# Tuning a helical minibinder against a PIN domain

The target is a PIN domain-containing protein from the Patescibacteria group, and the sequence used may be just one domain of it. Its site is a largely helical, hydrophobic surface bordered by loops and charged side chains.

Target sequence: MQYALDTNSILYYLRSQKNLSSYFAAIVEGLEFISLSVITKIELFSYPGLELEEDRKIKEFIEDFKINELDDEIVDKTIEIRKKYKLKLPDAVIAATALANNLILITHNKKDFDKVMGLQIIDPLD

Starting binder, 83 residues: SRRRRRRLRRLLRKFFPFFAFLAKLELRRERAANKGGKSESDKALKAIVKELSNEKSQDKIVDEIFDSDSDDEDEEEEEEEEE

Computed backbone of the complex, before any changes:
Amino acid sequence: MQYALDTNSILYYLRSQKNLSSYFAAIVEGLEFISLSVITKIELFSYPGLELEEDRKIKEFIEDFKINELDDEIVDKTIEIRKKYKLKLPDAVIAATALANNLILITHNKKDFDKVMGLQIIDPLD
Amino acid sequence: SRRRRRRLRRLLRKFFPFFAFLAKLELRRERAANKGGKSESDKALKAIVKELSNEKSQDKIVDEIFDSDSDDEDEEEEEEEEE
């Protein structure tokens, strides 16, 4: 089973833990099945003031992951999702990516994503 | 399996520096947006960077997750294979 990762959810989970061991215990078996959306890639490289070495660290990290490229199918699903639901564009792309590639979305924001028909969602700390 | 658990330990250790790095970048973003007055958010992110960048703290997390991955099991299996 493949998962889609969202950096905002990562930061949310990290900040919300009194004990990081609990969070990592909840996600450890899923770590080898993680893939990324183009949105995640964009967000990582878009941090203001990235230095050359920091850019290299991000590239090195993402080399181990499949990146689900934005193709016509994902674009069409994004348009469909945007018409049916009140999701911001980045979230609509993430949802469309997960639907098109049959991924489970790991997110703390079940409220917004639960509306999307057919989207599989897990909140590892829920 | 023991081989899968070893892979998961190695993978988790790769994620610690990345998550620490992500937290550091988010701290920098928050401060640039003139929201650095929220000491609770800064405090949480600083603590995350410190814990996930420290090898002893990383070891503690790994051990808490994989505490049953003991040398006793490896020793028993090696003895049986040699016999």

All structures and binding effects described here were computed, and none was measured. Each variant was built from the best design so far, the parent, and compared with it. Mutations always refer to the binder, and the residues they contact belong to the target.

## 1. A44R, V49I and I65V

In the binder's second helix, Ala44 touched target Arg15 and Val49 had no steady contact. Ile65, in the third helix, lay against target Phe24 and Ala25.

The combination was computed to be favorable and became the parent. Arg44 added hydrogen bonds to the backbone of target Leu14 and Gln17, Val65 added Ser21 and Val28, and Ile49 remained off the interface. The new hydrogen bonds plausibly helped, although no mutation was tested alone.

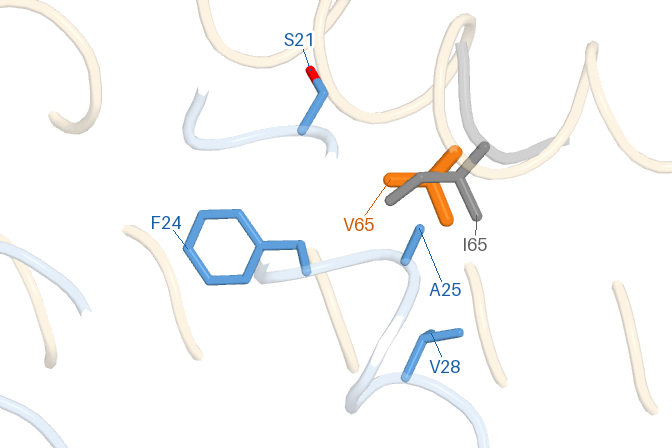
I65V near target Ser21, Phe24, Ala25 and Val28, with the old side chain gray, the new one orange and target residues blue. Only one of the repeated predictions is pictured each time, with dashes for its possible hydrogen bonds; only those that persist from model to model count as bonds in the text.

## 2. F18Y, E30D and L45K

In the first helix, Phe18 touched target Leu44 and Phe61, and Glu30 formed a salt bridge with Arg15. Binder Leu45 also contacted that arginine.

This variant was computed to be strongly unfavorable. Tyr18 lost target Leu44, the shorter Asp30 lost the bridge, and Lys45 shifted to target Leu14. Weakening both a hydrophobic contact and the hold on Arg15 probably explained the drop.

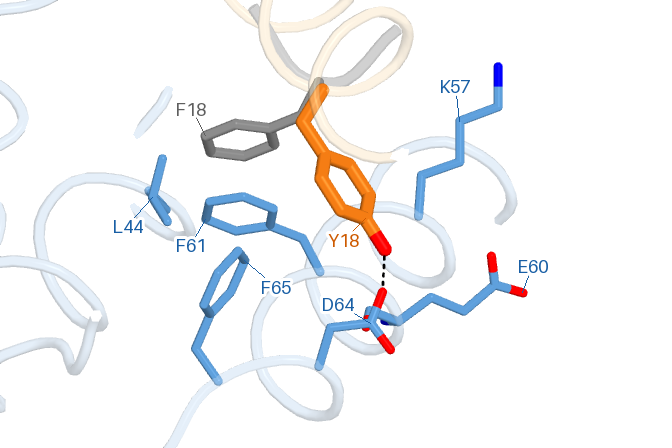
F18Y with target Leu44, Phe61 and Phe65.

## 3. F19M, L22M and R44V

Binder Phe19 contacted target Ile10, Leu14 and Phe24, while Leu22 met Thr7, Ile10, Leu11 and Tyr47. Arg44 supplied backbone hydrogen bonds.

The computed effect was unfavorable. Met19 kept its partners and added target Tyr23, but Met22 lost Ile10 and Tyr47, and Val44 could not form the side-chain hydrogen bonds. Those two losses were the likelier causes.

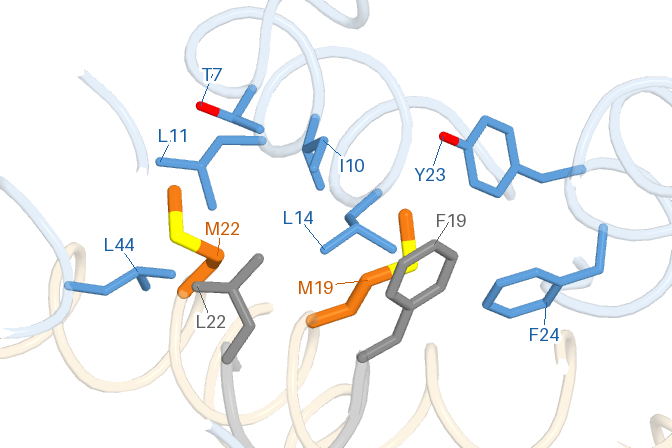
F19M and L22M among target Thr7, Ile10, Leu11, Leu14, Tyr23 and Phe24.

## 4. L8R, F18W and E64D

Binder Leu8 touched target Glu29, Phe18 touched Leu44 and Phe61, and Glu64 hydrogen-bonded to Ser21.

Together the mutations were computed to be unfavorable. Yet Arg8 gained a salt bridge with target Glu29, Trp18 added Ile58, and Asp64 kept its bond. Losses elsewhere, including binder Arg4's bridge to target Glu32, may have outweighed these gains.

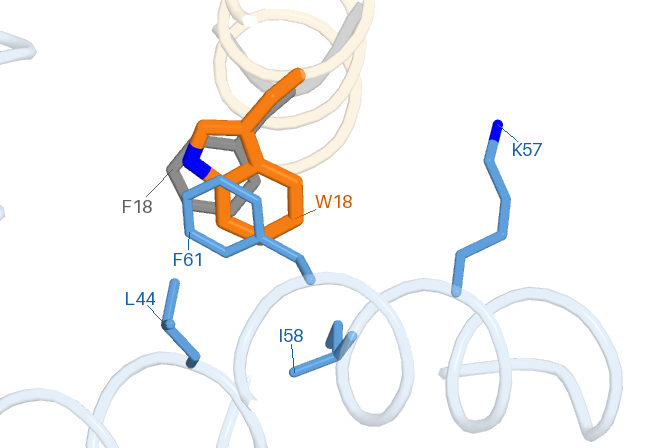
F18W beside target Leu44, Ile58 and Phe61.

## 5. R29Q and E51K

Binder Arg29 rested against target Tyr47, and Glu51 against Leu20.

The pair was computed to be neutral, so the parent stayed. Gln29 preserved the tyrosine contact, whereas Lys51 only grazed Leu20. Neither original charge appeared essential.

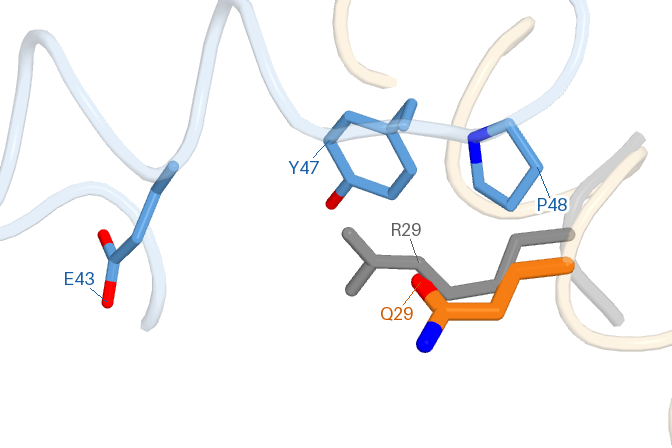
R29Q near target Tyr47 and Pro48.

## 6. L8F and L12A

These first-helix leucines sat a turn apart, Leu8 against target Glu29 and Leu12 against Phe24, Val28 and Leu31.

Computation rated the result highly unfavorable. Phe8 reached target Phe24 and Val28, but Ala12 had no steady partner. A larger neighbor apparently could not replace the leucine on this hydrophobic patch.

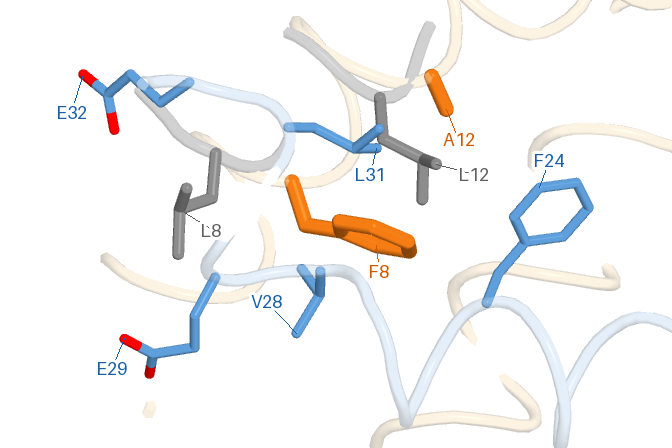
L8F and L12A facing target Phe24, Val28, Glu29 and Leu31.

## 7. L25Y and L52Y

Binder Leu25 contacted target Tyr47 and Leu50, and Leu52 contacted Leu20 and Phe24.

Two tyrosines were computed to be very unfavorable. Tyr25 lost target Leu50, while Tyr52 kept both partners. Bulky rings with polar tips may have fitted poorly where leucines had sat.

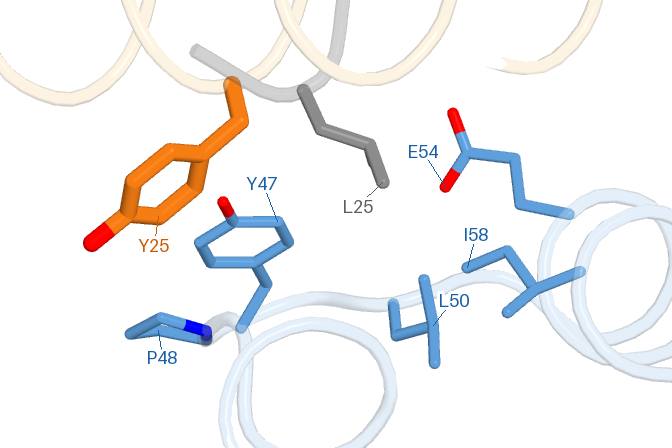
L25Y beside target Tyr47 and Leu50.

## 8. R28I and E51N

Binder Arg28 formed a salt bridge with target Glu54, and Glu51 touched Leu20.

The change was computed to be unfavorable. Ile28 traded the bridge for contact with target Tyr47, and Asn51 hardly reached Leu20. Since a similar loss at position 51 was tolerated in variant 5, the missing bridge was the stronger suspect.

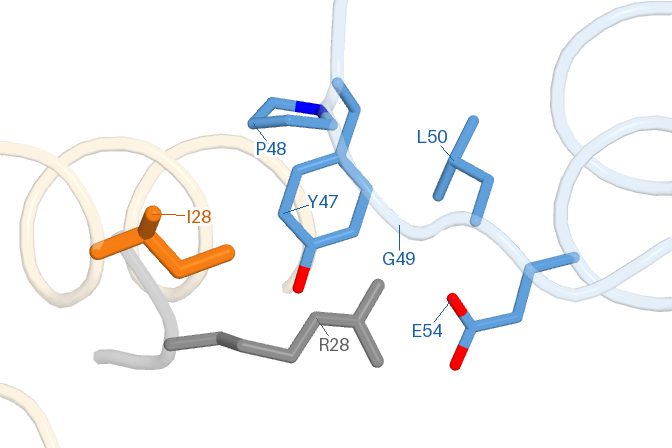
R28I near target Tyr47 and Glu54.

## 9. L11M, F15V and L45E

Binder Leu11 touched target Leu31 and Glu32, Phe15 spanned Leu31, Ile34, Phe61 and Phe65, and Leu45 lay against Arg15.

This set came out unfavorable in the computation. Met11 kept its partners and Glu45 formed a salt bridge with target Arg15, although binder Glu26 lost its own. Val15 retained only Leu31 and was probably too small for the pocket.

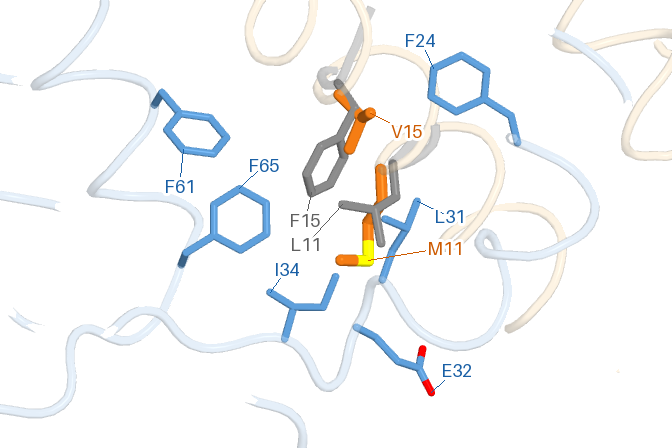
F15V and L11M with target Leu31, Glu32, Ile34, Phe61 and Phe65.

## 10. R29I and L45D

Binder Arg29 contacted target Tyr47, and Leu45 contacted Arg15.

An unfavorable effect was computed. Ile29 lost its contact, while Asp45 paired with target Arg15. As in variant 9, the added salt bridge seemed insufficient to offset lost packing.

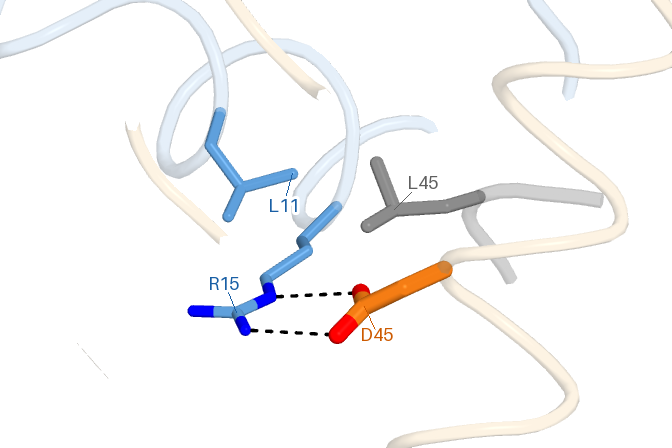
L45D near target Leu11 and Arg15.

## 11. F21N, A23K and E30S

Binder Phe21 lay against target Glu54, Lys57 and Ile58. Ala23 just brushed target Leu11, and Glu30 paired with Arg15.

The variant was computed to be severely unfavorable. Its placement on the target was too uncertain to assign contacts, though removing a hydrophobic side chain and a salt bridge together could have been responsible.

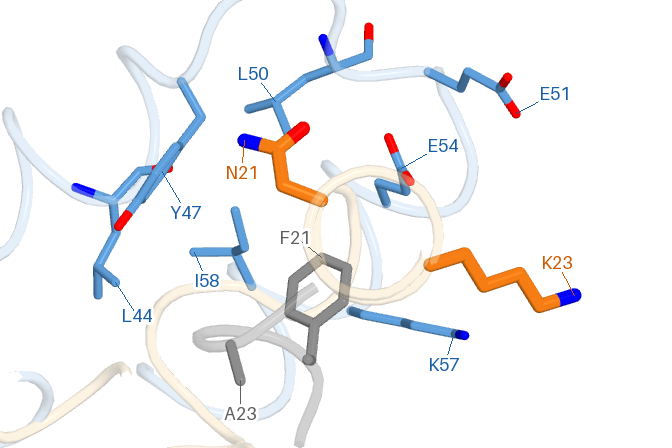
F21N and A23K, overlaid on the parent's pose, with target Glu54, Lys57 and Ile58.

## 12. R29G, R44G and I61V

Binder Arg29 touched target Tyr47, Arg44 bonded to the backbone of Leu14 and Gln17, and Ile61 touched Phe24.

These mutations were computed to be markedly unfavorable. Gly29 lost its partner, Gly44 lost the hydrogen bonds, and Val61 made only glancing contacts. Glycine also tends to destabilize helices, which may have added to the cost.

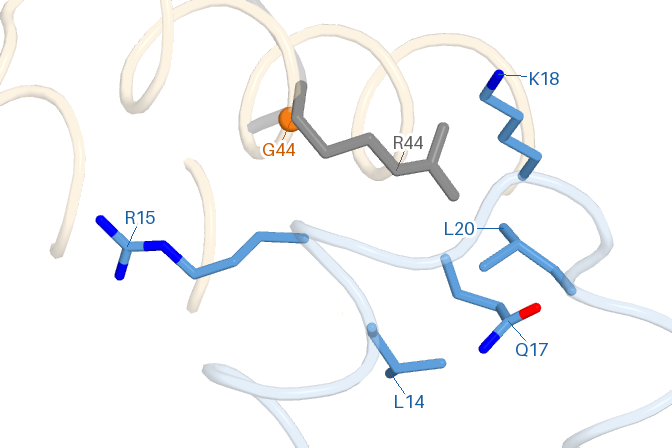
R44G beside target Leu14, Arg15 and Gln17.

## 13. F16Q and L52F

Binder Phe16 and Leu52 both contacted target Phe24, and Leu52 also met Leu20.

The computed outcome was strongly unfavorable. Gln16 still touched Phe24 and Phe52 added target Leu14, so their contacts did not explain it. A polar amide may have suited this greasy surface poorly, or a ring at 52 may have crowded it.

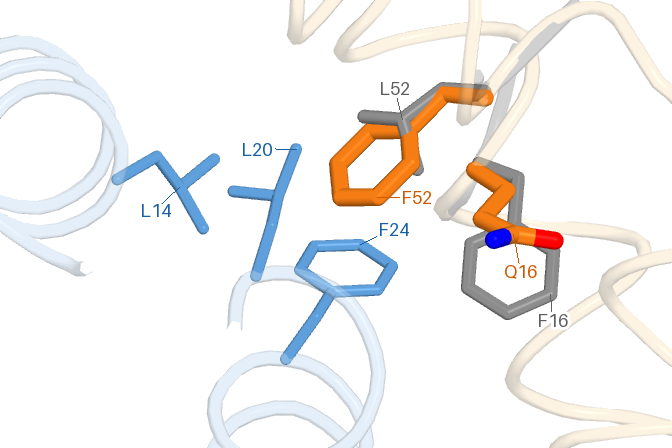
L52F and F16Q around target Leu14, Leu20 and Phe24.

## 14. F15E and E51R

Binder Phe15 occupied the pocket of target Leu31, Ile34, Phe61 and Phe65, while Glu51 touched Leu20.

This pairing was computed to be unfavorable. Arg51 gained a hydrogen bond to the backbone of target Gln17, but Glu15 kept only Leu31 and approached Asp64. Lost packing and repulsion between the acids were the likely costs.

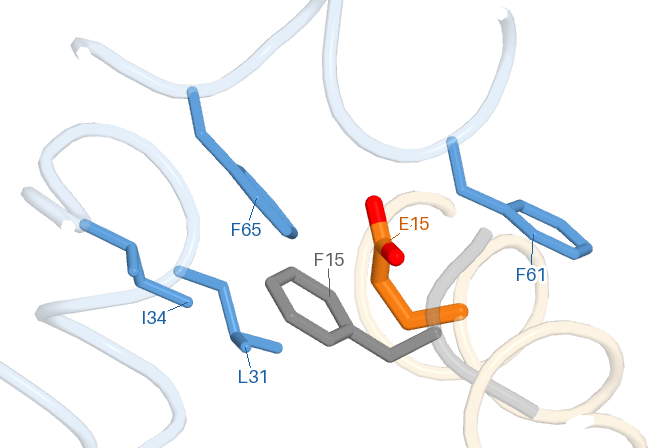
F15E with target Leu31, Ile34, Phe61 and Phe65.

## 15. R29K and I61V

Binder Arg29 met target Tyr47, and Ile61 met Phe24.

Computation placed these conservative swaps on the unfavorable side. Both contacts survived, and although binder Leu25 lost target Leu50, the cause remained unclear.

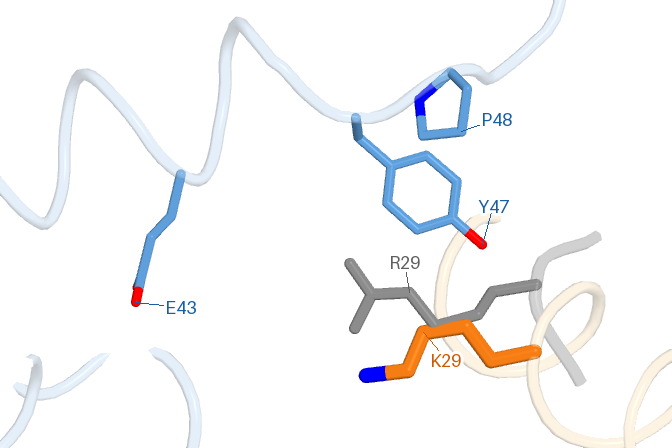
R29K near target Tyr47 and Pro48.

## 16. F15M and V65L

Binder Phe15 contacted target Leu31, Ile34, Phe61 and Phe65. Val65 touched Ser21, Phe24, Ala25 and Val28.

The two were computed to be unfavorable together. Met15 lost target Ile34 and Phe65, and Leu65 lost Ser21. Like valine and glutamate, methionine seemed unable to fill the pocket as the ring had.

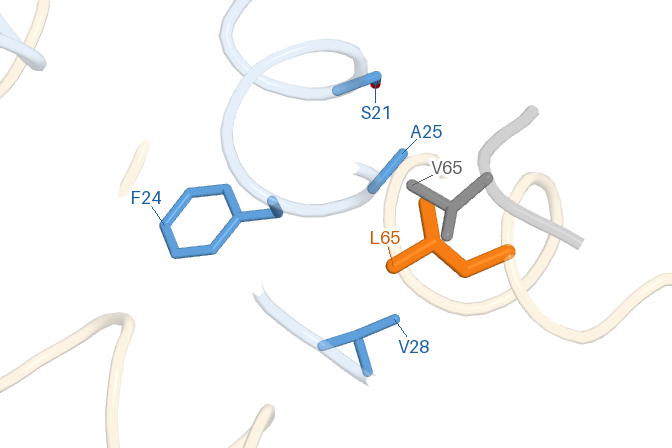
V65L facing target Ser21, Phe24, Ala25 and Val28.

## 17. F19M and F21L

Binder Phe19 touched target Ile10, Leu14 and Phe24, and Phe21 touched Glu54, Lys57 and Ile58.

The variant was computed to be favorable and replaced the parent. Met19 again added target Tyr23, while Leu21 kept Glu54 and Ile58 but released Lys57. Flexible methionine may have followed the surface better, which would point to the other mutations in variant 3 as the trouble there. Neither change was isolated, however.

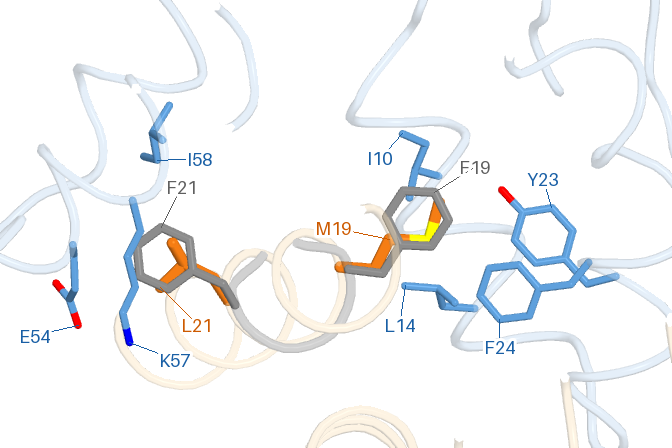
F19M and F21L with target Ile10, Leu14, Tyr23, Phe24, Glu54 and Ile58.

## What the target wants from a binder

Variant 17 was the best design, carrying F19M, F21L, A44R, V49I and I65V. It was predicted to bind better than the starting design, with a confidently modelled interface.

Final binder: SRRRRRRLRRLLRKFFPFMALLAKLELRRERAANKGGKSESDKRLKAIIKELSNEKSQDKIVDEVFDSDSDDEDEEEEEEEEE

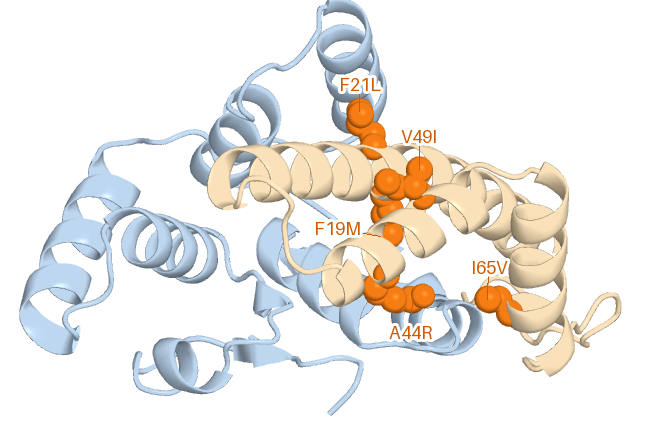
The final complex, with the target pale blue, the binder pale orange and side chains that differ from the start shown as orange spheres.

The predictions favored a hydrophobic face along the binder's first helix, although every preference was inferred from combined mutations. Phe15 and Phe18 covered the region around target Phe61, while Met19 and leucines at 21, 22 and 25 extended the nonpolar contact. Binder Leu12, Phe16, Leu52, Ile61 and Val65 gathered around target Phe24.

At the rim, the predictions favored long charged side chains: binder Arg28 for target Glu54, Glu30 for Arg15, and Arg44 for the backbone of Leu14 and Gln17. Positions 29 and 51 tolerated glutamine and lysine, respectively, without a computed gain.

The changes to avoid, by these predictions, were shrinking binder Leu12 or Phe15, putting polar groups on the hydrophobic face, placing aromatic rings at 25 or 52, and introducing glycine into the helices. No variant that added a salt bridge while losing packing elsewhere was computed to be favorable.